Side-chain preferences of a minibinder against a LuxR-type protein

The surface covered by this minibinder is largely helical, with nonpolar side chains lying among polar and charged ones. It belongs to a bacterial HTH luxR-type domain-containing protein, and the binder is a chain of 90 residues in three helices.

Target sequence: MQYKNKLKHINIKNGILLLAEKFNLTLSEKKVIYYIAAGLSVKSCSNLLDRNIKTISTQKRSAYRKMAITTDVELIHLMLTEFSISIEIT

Starting binder: MSRRERRERERRELERAIREVARLIRRAKREARRVSEETGIPVHEAMVRLLEELRERLHELSEQEQEVLLAQIDFMREVLVEIRRRRRRQ

Co-folded model of the target and the binder:
């Protein structure tokens, strides 16, 4: 089925790269969004990236503001929507 | 049905699937925190295990929900392997 094939070819990593370019995310913001999309909490990101929780939270908030979203669910939706549009334009 | 109407219906169906998968992931996140507190397992590792348990329930989901969930699980597993690799080198 066509929509199954579109979703089966989804690569979340590539979707994040498309978002980072489209919305001019900094490298720091992109790294935070990468791990948030993988399901890590701000606290887990803090430990992994060796940055305090306030810094990670600020970077996440900054990225979300640039993308005009507020929730992790909206991030996944935006990522999949942007990826799906990119595939359909061929 | 026009091409525009078909695309709009497909987008709405994708949005509903993402919302349902997000609900399932949110429930899994709550359980992962409980498991982590009780066992000491890192939360993101408990999360991957619980998402694998959701994989066993794929037949309960729509085809779009299955594809979104599988893409998310595959990405989370890739990130976990990357995290473990980095920690061994450091």
């Amino acid at each position: 089925m066509q929509y199954k094939n579109k979703l089966k070819h989804i690569n979340i990593k590539n979707g994040i790269l498309l978002l980072a370019e489209k919305f001019n995310l900094t490298l720091s913001e992109k790294k935070v969004i990468y791990y948030i999309a993988a399901g890590l909490s701000v606290k887990s990101c803090s430990n992994l990236l060796d940055r305090n929780i306030k810094t990670i939270s600020t970077q996440k908030r900054s990225a979300y503001r640039k993308m005009a979203i507020t929730t992790d669910v909206e991030l996944i939706h935006l990522m999949l929507t942007e990826f799906s549009i990119s595939i359909e334009i061929t | 049905m026009s091409r525009r109407e078909r695309r709009e219906r497909e987008r709405r169906e994708l949005e509903r699937a993402i919302r349902e998968v997000a609900r399932l992931i949110r429930r899994a996140k709550r359980e992962a925190r409980r498991v982590s507190e009780e066992t000491g397992i890192p939360v993101h590792e408990a999360m991957v295990r619980l998402l694998e348990e959701l994989r066993e329930r794929l037949h309960e989901l729509s085809e779009q929900e299955q594809e979104v969930l599988l893409a998310q699980i595959d990405f989370m597993r890739e990130v976990l392997v990357e995290i473990r690799r980095r920690r061994r080198r450091q």

Every structure and verdict here is a computed prediction, with no laboratory measurement behind it. Each variant is made from and compared with the reference, the best design so far. Swaps are always in the binder, and the partners they touch are in the target.

The first variant combines R7H, E15H, R26I and E63Y. Binder E15 and E63 hydrogen-bond to target H77 and Y3 respectively, while the arginines make only glancing contact. The predicted binding verdict is neutral, and the starting design stays. The binder shifts and I26 meets target D72 and V73, perhaps offsetting the loss of both hydrogen bonds.

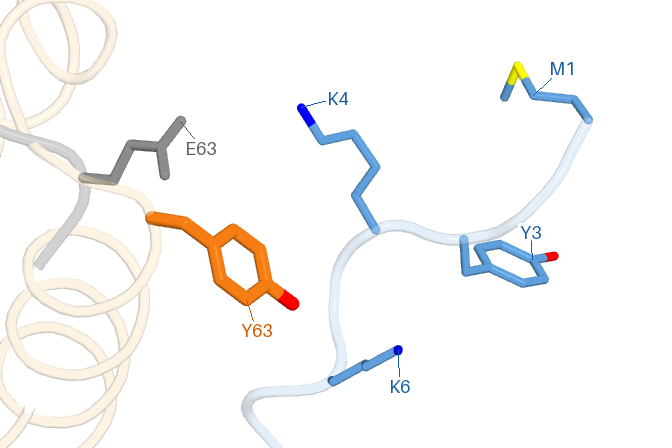
E63Y near target Y3 and K6, with the old side chain gray, the new one orange and target residues blue. Only one of the repeated predictions is pictured each time, with dashes for its possible hydrogen bonds; a bond that most other predictions lack is treated as absent in the text.

The next variant carries R26V and Q72F. Binder R26 grazes target V73, and Q72, in helix 3, hydrogen-bonds to the backbone of target A37. Per the model, the pair probably enhances recognition, and it becomes the reference. In a shifted pose, V26 rests against target D72 and V73, and F72 against I12 and I76, suggesting a gain from buried nonpolar surface.

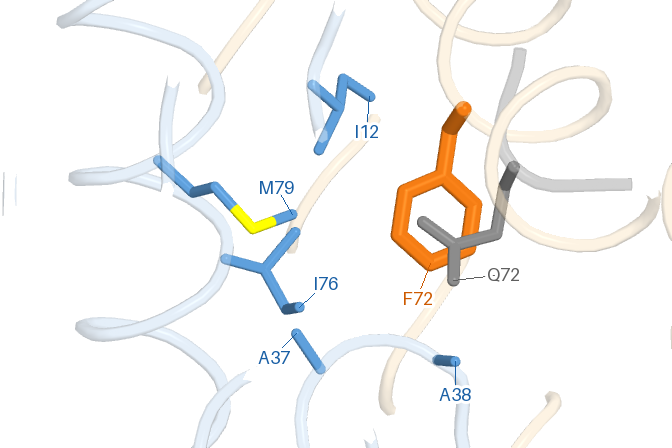
Q72F among target I12, A37, I76 and M79.

R7F, R19H and F75E replace arginines lying against target I89 and H77, and a ring surrounded by target I12, Y34, A37, A38 and M79. Predicted binding is greatly diminished. The model cannot place this binder reliably, so its contacts are unknown, although a charge in so nonpolar a pocket is a plausible cause.

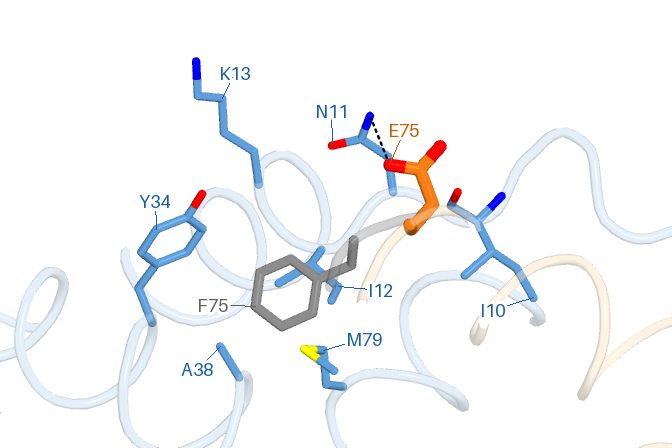
F75E with target I12, Y34, A38 and M79.

R7M, I18S, A22F and E63K come together. In helix 1, R7 meets target I89, I18 meets H77 and L80, and A22 meets I76 and H77; binder E63 skims target Y3. With these swaps, modelled binding goes down. The binder moves, and neither S18 nor F22 retains target H77. A polar serine and a bulky ring may both disturb the seating of the helix.

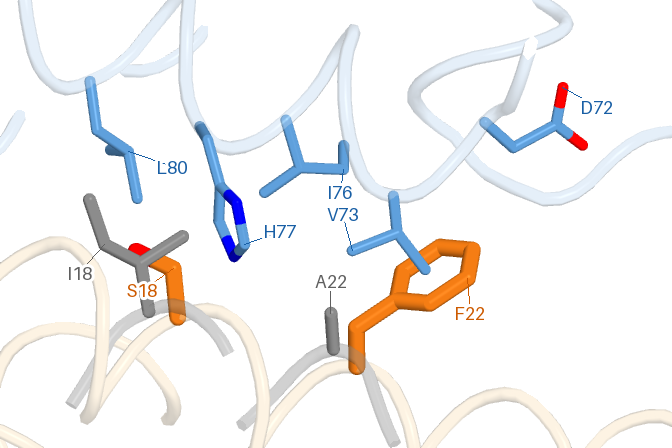
A22F and I18S near target V73, I76, H77 and L80, with the old binder laid onto the new pose.

E20R, V26R, F72Q and R86A reverse the two adopted swaps and alter E20, which has no steady partner, and R86, which touches target L48. The computed verdict is strongly unfavorable. Q72 regains its backbone bond, but the pose shifts and the packing at positions 26 and 72 fades, as does the contact at 86. The hydrogen bond appears to be poor compensation.

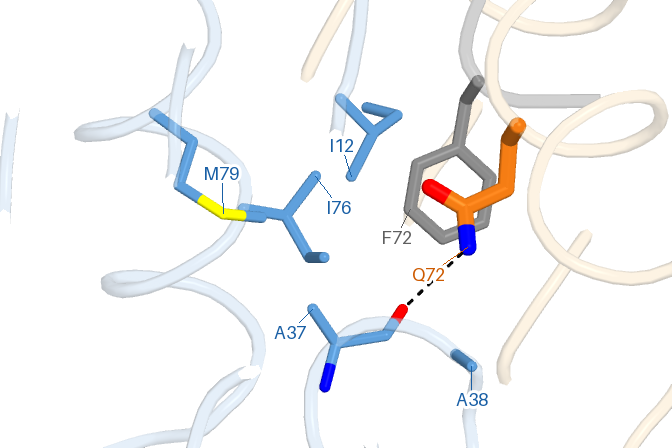
F72Q among target I12, A37, I76 and M79.

R3T and E10V alter the start of helix 1, where R3 has no lasting contact and E10 brushes target I87 and I89. The model suggests that recognition is probably left intact, and the reference stands. Neither new residue engages the target, so these positions seem peripheral.

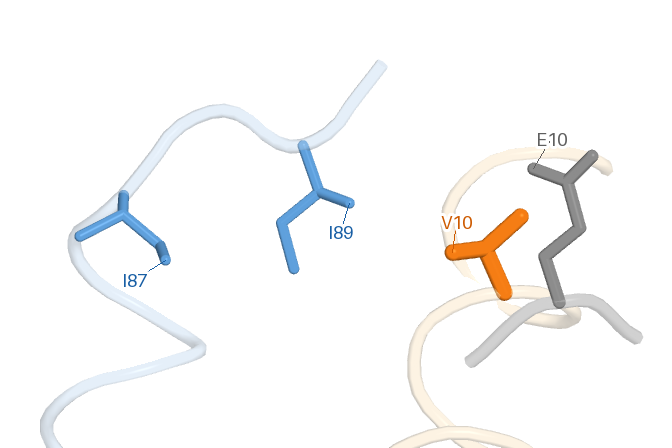
E10V beside target I87 and I89.

F72M and V79I change a ring lying on target I12 and I76 and a valine against target Y34, Y35 and A38. Expected binding is sharply diminished. M72 touches target M79 instead, while I79 keeps the valine's partners. Flexible methionine may replace the ring poorly, or isoleucine may crowd a snug site.

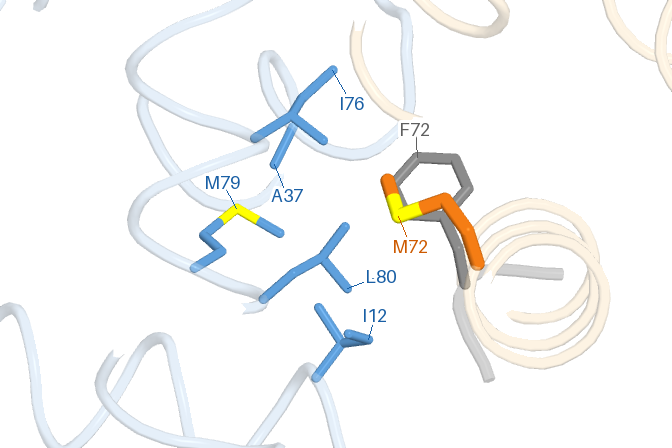
F72M among target I12, I76 and M79.

R3Y, R23K, A71V and F75L alter three residues with little or no contact, along with the ring in the pocket around target Y34. When they are made, predicted binding goes down steeply. L75 keeps target I12 and M79 but loses Y34, A37 and A38, suggesting that this pocket needs the breadth of a ring as well as hydrophobicity.

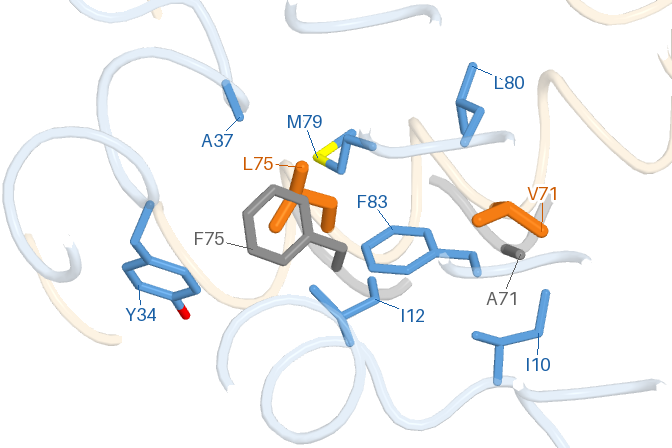
F75L and A71V with target I12, Y34, A37, M79 and F83.

R19A, V43E and R86I follow. Binder R19 touches target H77; V43, in helix 2, touches L40 and S44; and R86 touches L48 while lying near the positive K31. The predicted verdict is favorable, making this the reference. E43 hydrogen-bonds to target S44, I86 keeps L48 without the charge repulsion, and helix 1 gains packing even as A19 recedes. Any of these could contribute.

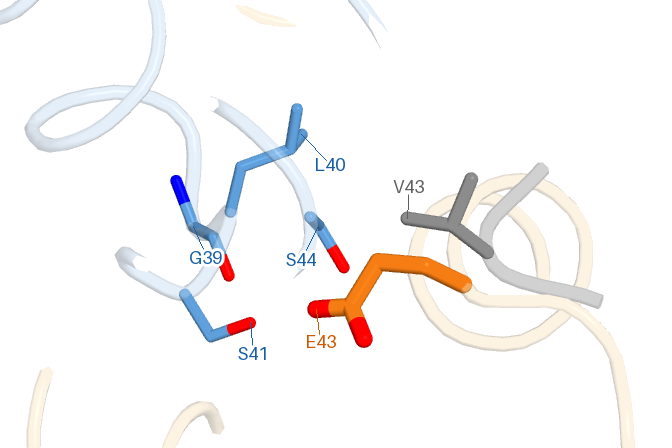
V43E beside target G39, L40, S41 and S44.

E43Y and M76W replace that newly bonded glutamate and a methionine just reaching target A38. Per the model, they probably impair recognition severely. Y43 bonds to the backbone of target G39 and W76 covers A38 and L40, which binder M47 no longer touches. The lost serine bond or crowding by tryptophan could be responsible.

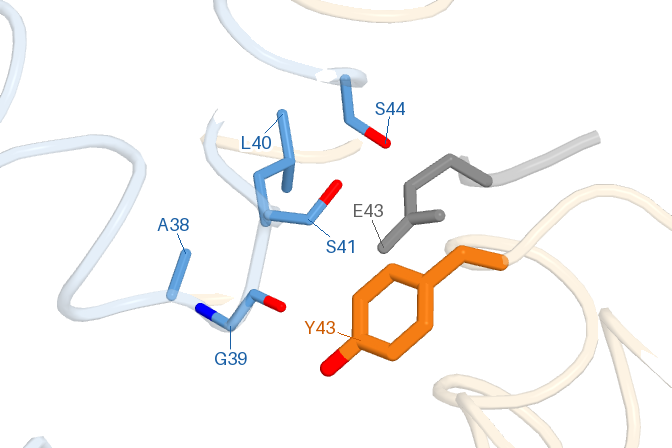
E43Y beside target G39, L40, S41 and S44.

D74G and E78D shorten two acids, the first hydrogen-bonded to target H9 and the second resting on target K13. Computed binding is preserved, and the reference is unchanged. Both new residues only skim H9, so the former contacts appear dispensable.

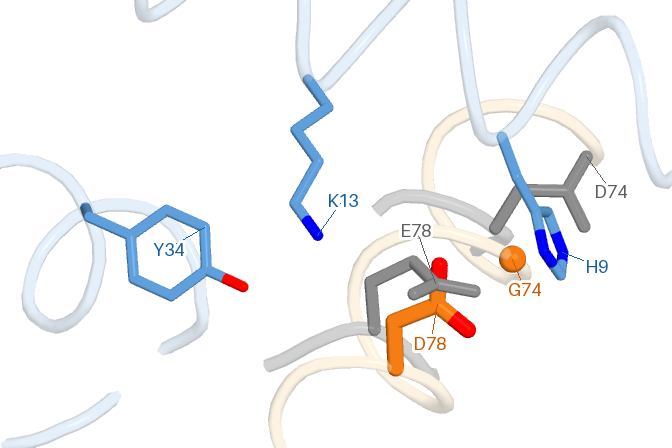
E78D and D74G near target H9, K13 and Y34.

L14R, K29M, I41V and V68F are made together. Binder L14 and V68 touch target S84 and L80 respectively, K29 bonds to target D72 and the I36 backbone, and loop residue I41 has no steady partner. Predicted binding goes up, and all four are kept. R14 forms a salt bridge with target E88, M29 lies on A37, G39 and I76, and F68 spans L80, F83 and S84. Binder R33 now pairs with target D72, which may allow wider nonpolar burial at little electrostatic cost.

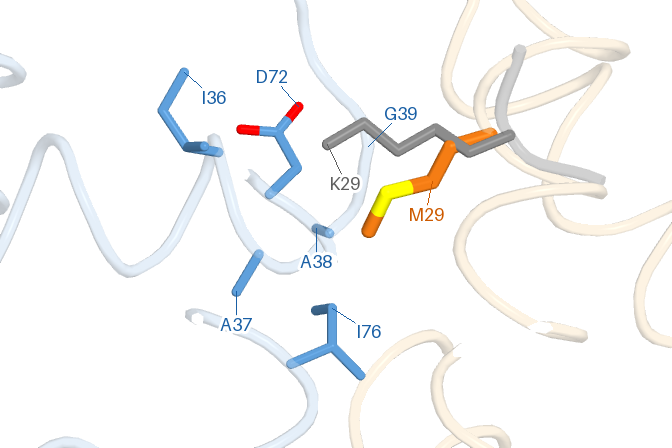
K29M among target I36, A37, G39, D72 and I76.

I18V and E82R alter an isoleucine on target H77 and L80 and a glutamate grazing target Y34 and Y35. The modelled verdict is neutral, and neither is kept. V18 holds the same partners and R82 leans on Y34, so a smaller branched side chain seems adequate at 18.

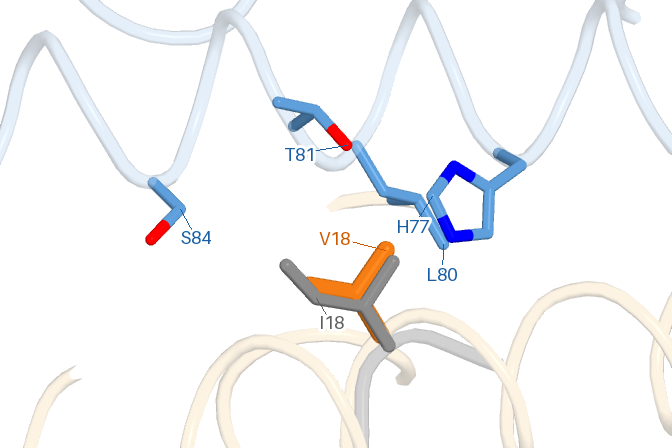
I18V beside target H77 and L80.

M29W, E43Y and E82L affect the methionine on target A37, G39 and I76, the glutamate now bonded to target S41 and S44, and the lightly engaged E82. The model indicates that they probably impair recognition. W29 covers more surface and L82 meets target Y35, but Y43 trades the serine bonds for the G39 backbone. Both variants containing E43Y fare worse, implicating that trade without isolating it.

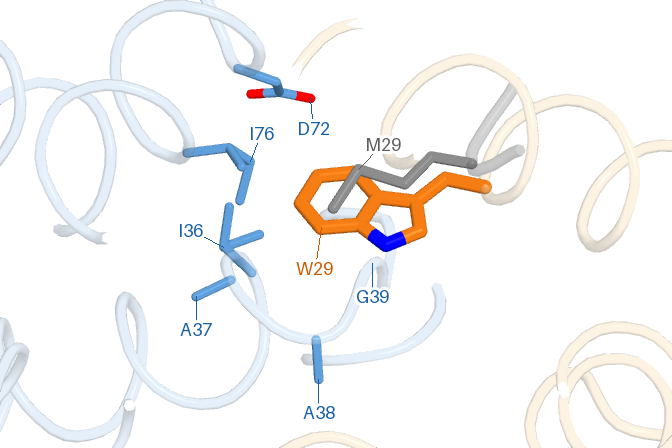
M29W among target A37, A38, G39, D72 and I76.

R33Q, E67L, F68L and E78A come next. Binder R33 pairs with target D72, E67 brushes I87, F68 spans L80, F83 and S84, and E78 bonds to N11. Predicted binding is preserved, and the reference holds. L68 loses target F83 and the salt bridge disappears, but L67 gains Y3, K6 and I87, possibly balancing the losses.

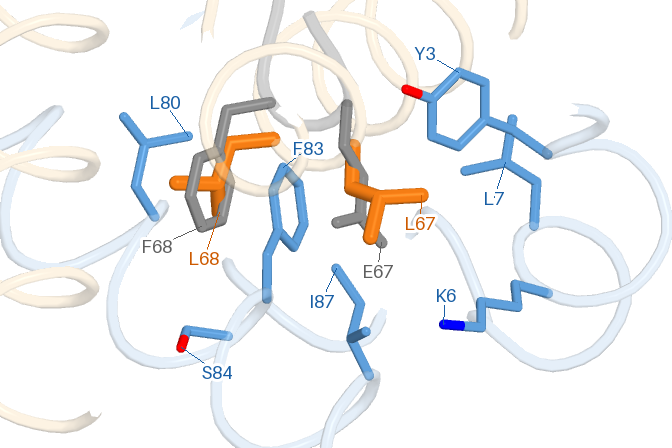
F68L and E67L with target Y3, K6, L80, F83, S84 and I87.

E67F and E78D revisit the glutamates at the edge of target I87 and bonded to target N11. With this pair, expected binding goes up, giving a new reference. F67 settles against target F83 and I87, while D78 retains only faint contacts. The ring is the likelier contributor, since E78D also appeared in a neutral variant.

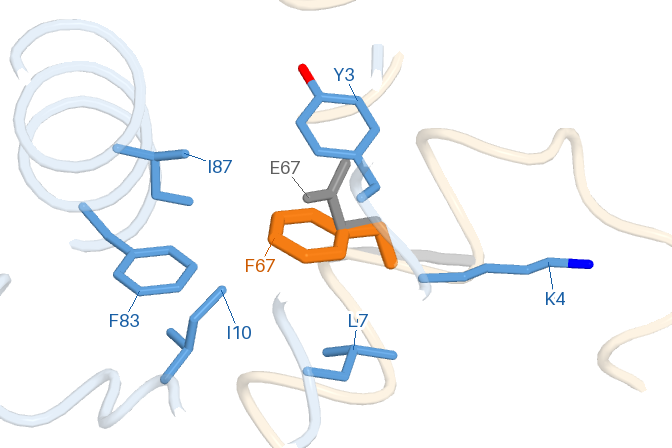
E67F near target L7, F83 and I87.

Q64W and F68D replace a glutamine without a steady partner and a ring on target F83 and S84. The computed verdict is unfavorable. W64 reaches target Y3, but D68 scarcely meets L80 and F83, a nonpolar patch that probably suits a short, charged side chain poorly.

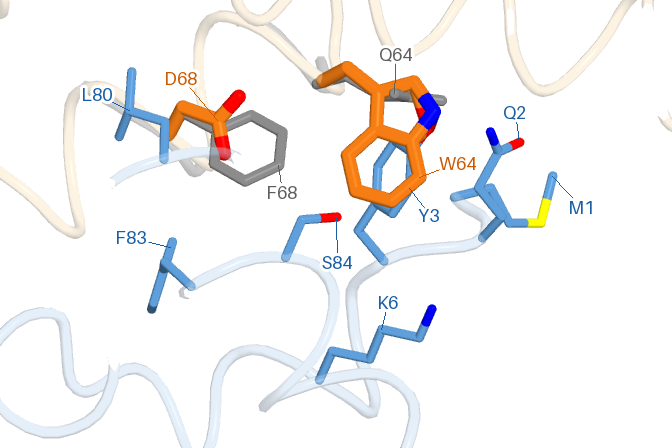
F68D and Q64W with target Y3, L80, F83 and S84.

I18L and F67Y alter the residues lying on target H77 and L80, and on target F83 and I87. Per the model, they probably impair recognition. L18 loses H77, whereas Y67 keeps both partners. Because valine was tolerated at 18, branching near the backbone may matter there, though burying the tyrosine hydroxyl could also carry a cost.

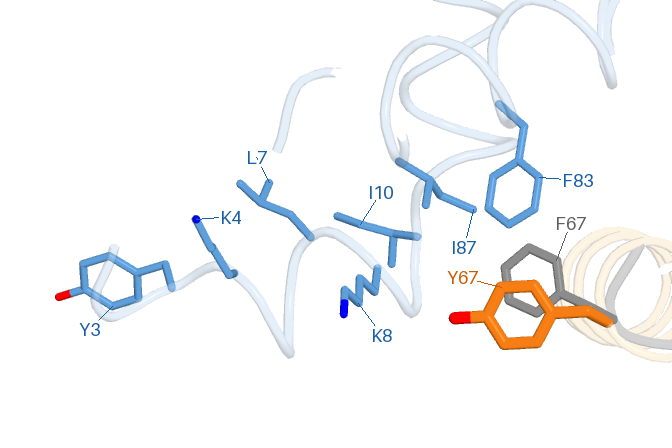
F67Y near target L7, F83 and I87.

R30I and Q64Y change an arginine grazing target V73 and the unengaged glutamine. Modelled binding is preserved, and neither is adopted. I30 has no stable contact, and Y64 meets target Y3, apparently to little benefit.

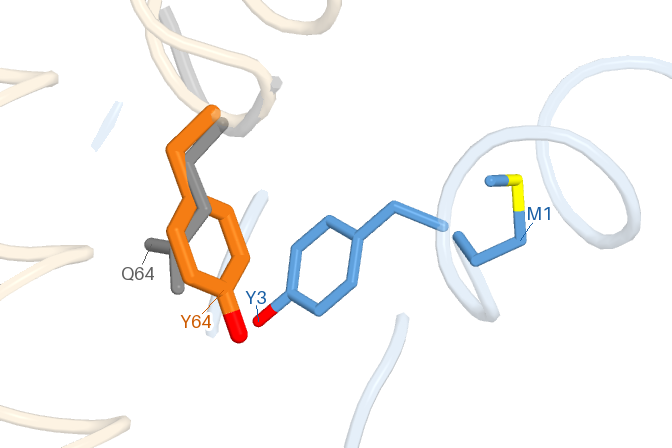
Q64Y beside target M1 and Y3.

The best design overall is thus the reference established by E67F and E78D, which is predicted to bind far better than the start. It also carries L14R, R19A, R26V, K29M, I41V, V43E, V68F, Q72F and R86I.

Final binder: MSRRERRERERRERERAIAEVARLIVRAMREARRVSEETGVPEHEAMVRLLEELRERLHELSEQEQFFLLAFIDFMRDVLVEIRRIRRRQ

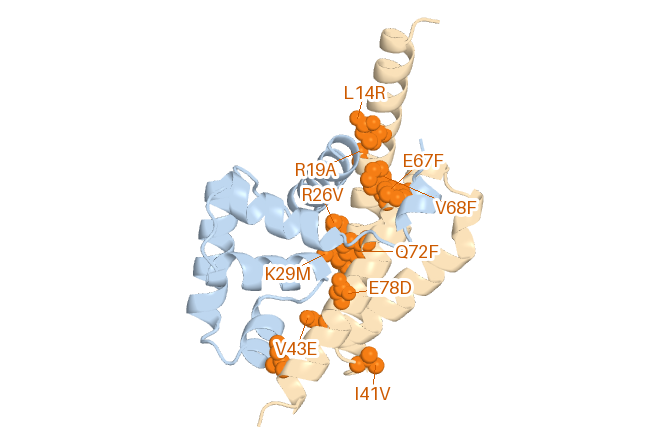
The final complex, with the target pale blue, the binder pale orange and side chains that differ from the start as orange spheres.

Since swaps always came in groups, preferences at single positions remain inferences. The predictions favor a broad nonpolar face on binder helix 3, with phenylalanine at 75 in the pocket of target I12, Y34, A37, A38 and M79, another beside it at 72, and two more at 67 and 68 around target F83. Valine at 79 and isoleucines at 83 and 86 extend this face toward target L48. Helix 1 is best served by modest nonpolar side chains: isoleucine or valine at 18, alanine at 22, valine at 26 and methionine at 29.

At the rim, the predictions favor matched polar groups, with glutamate at 43 for target S41 and S44 and arginine at 14 for target E88. They disfavor variants that put acids at 68 or 75, remove the ring at 72 or 75, or add bulky aromatics at 22, 29, 43 or 76, even where those rings make new contacts.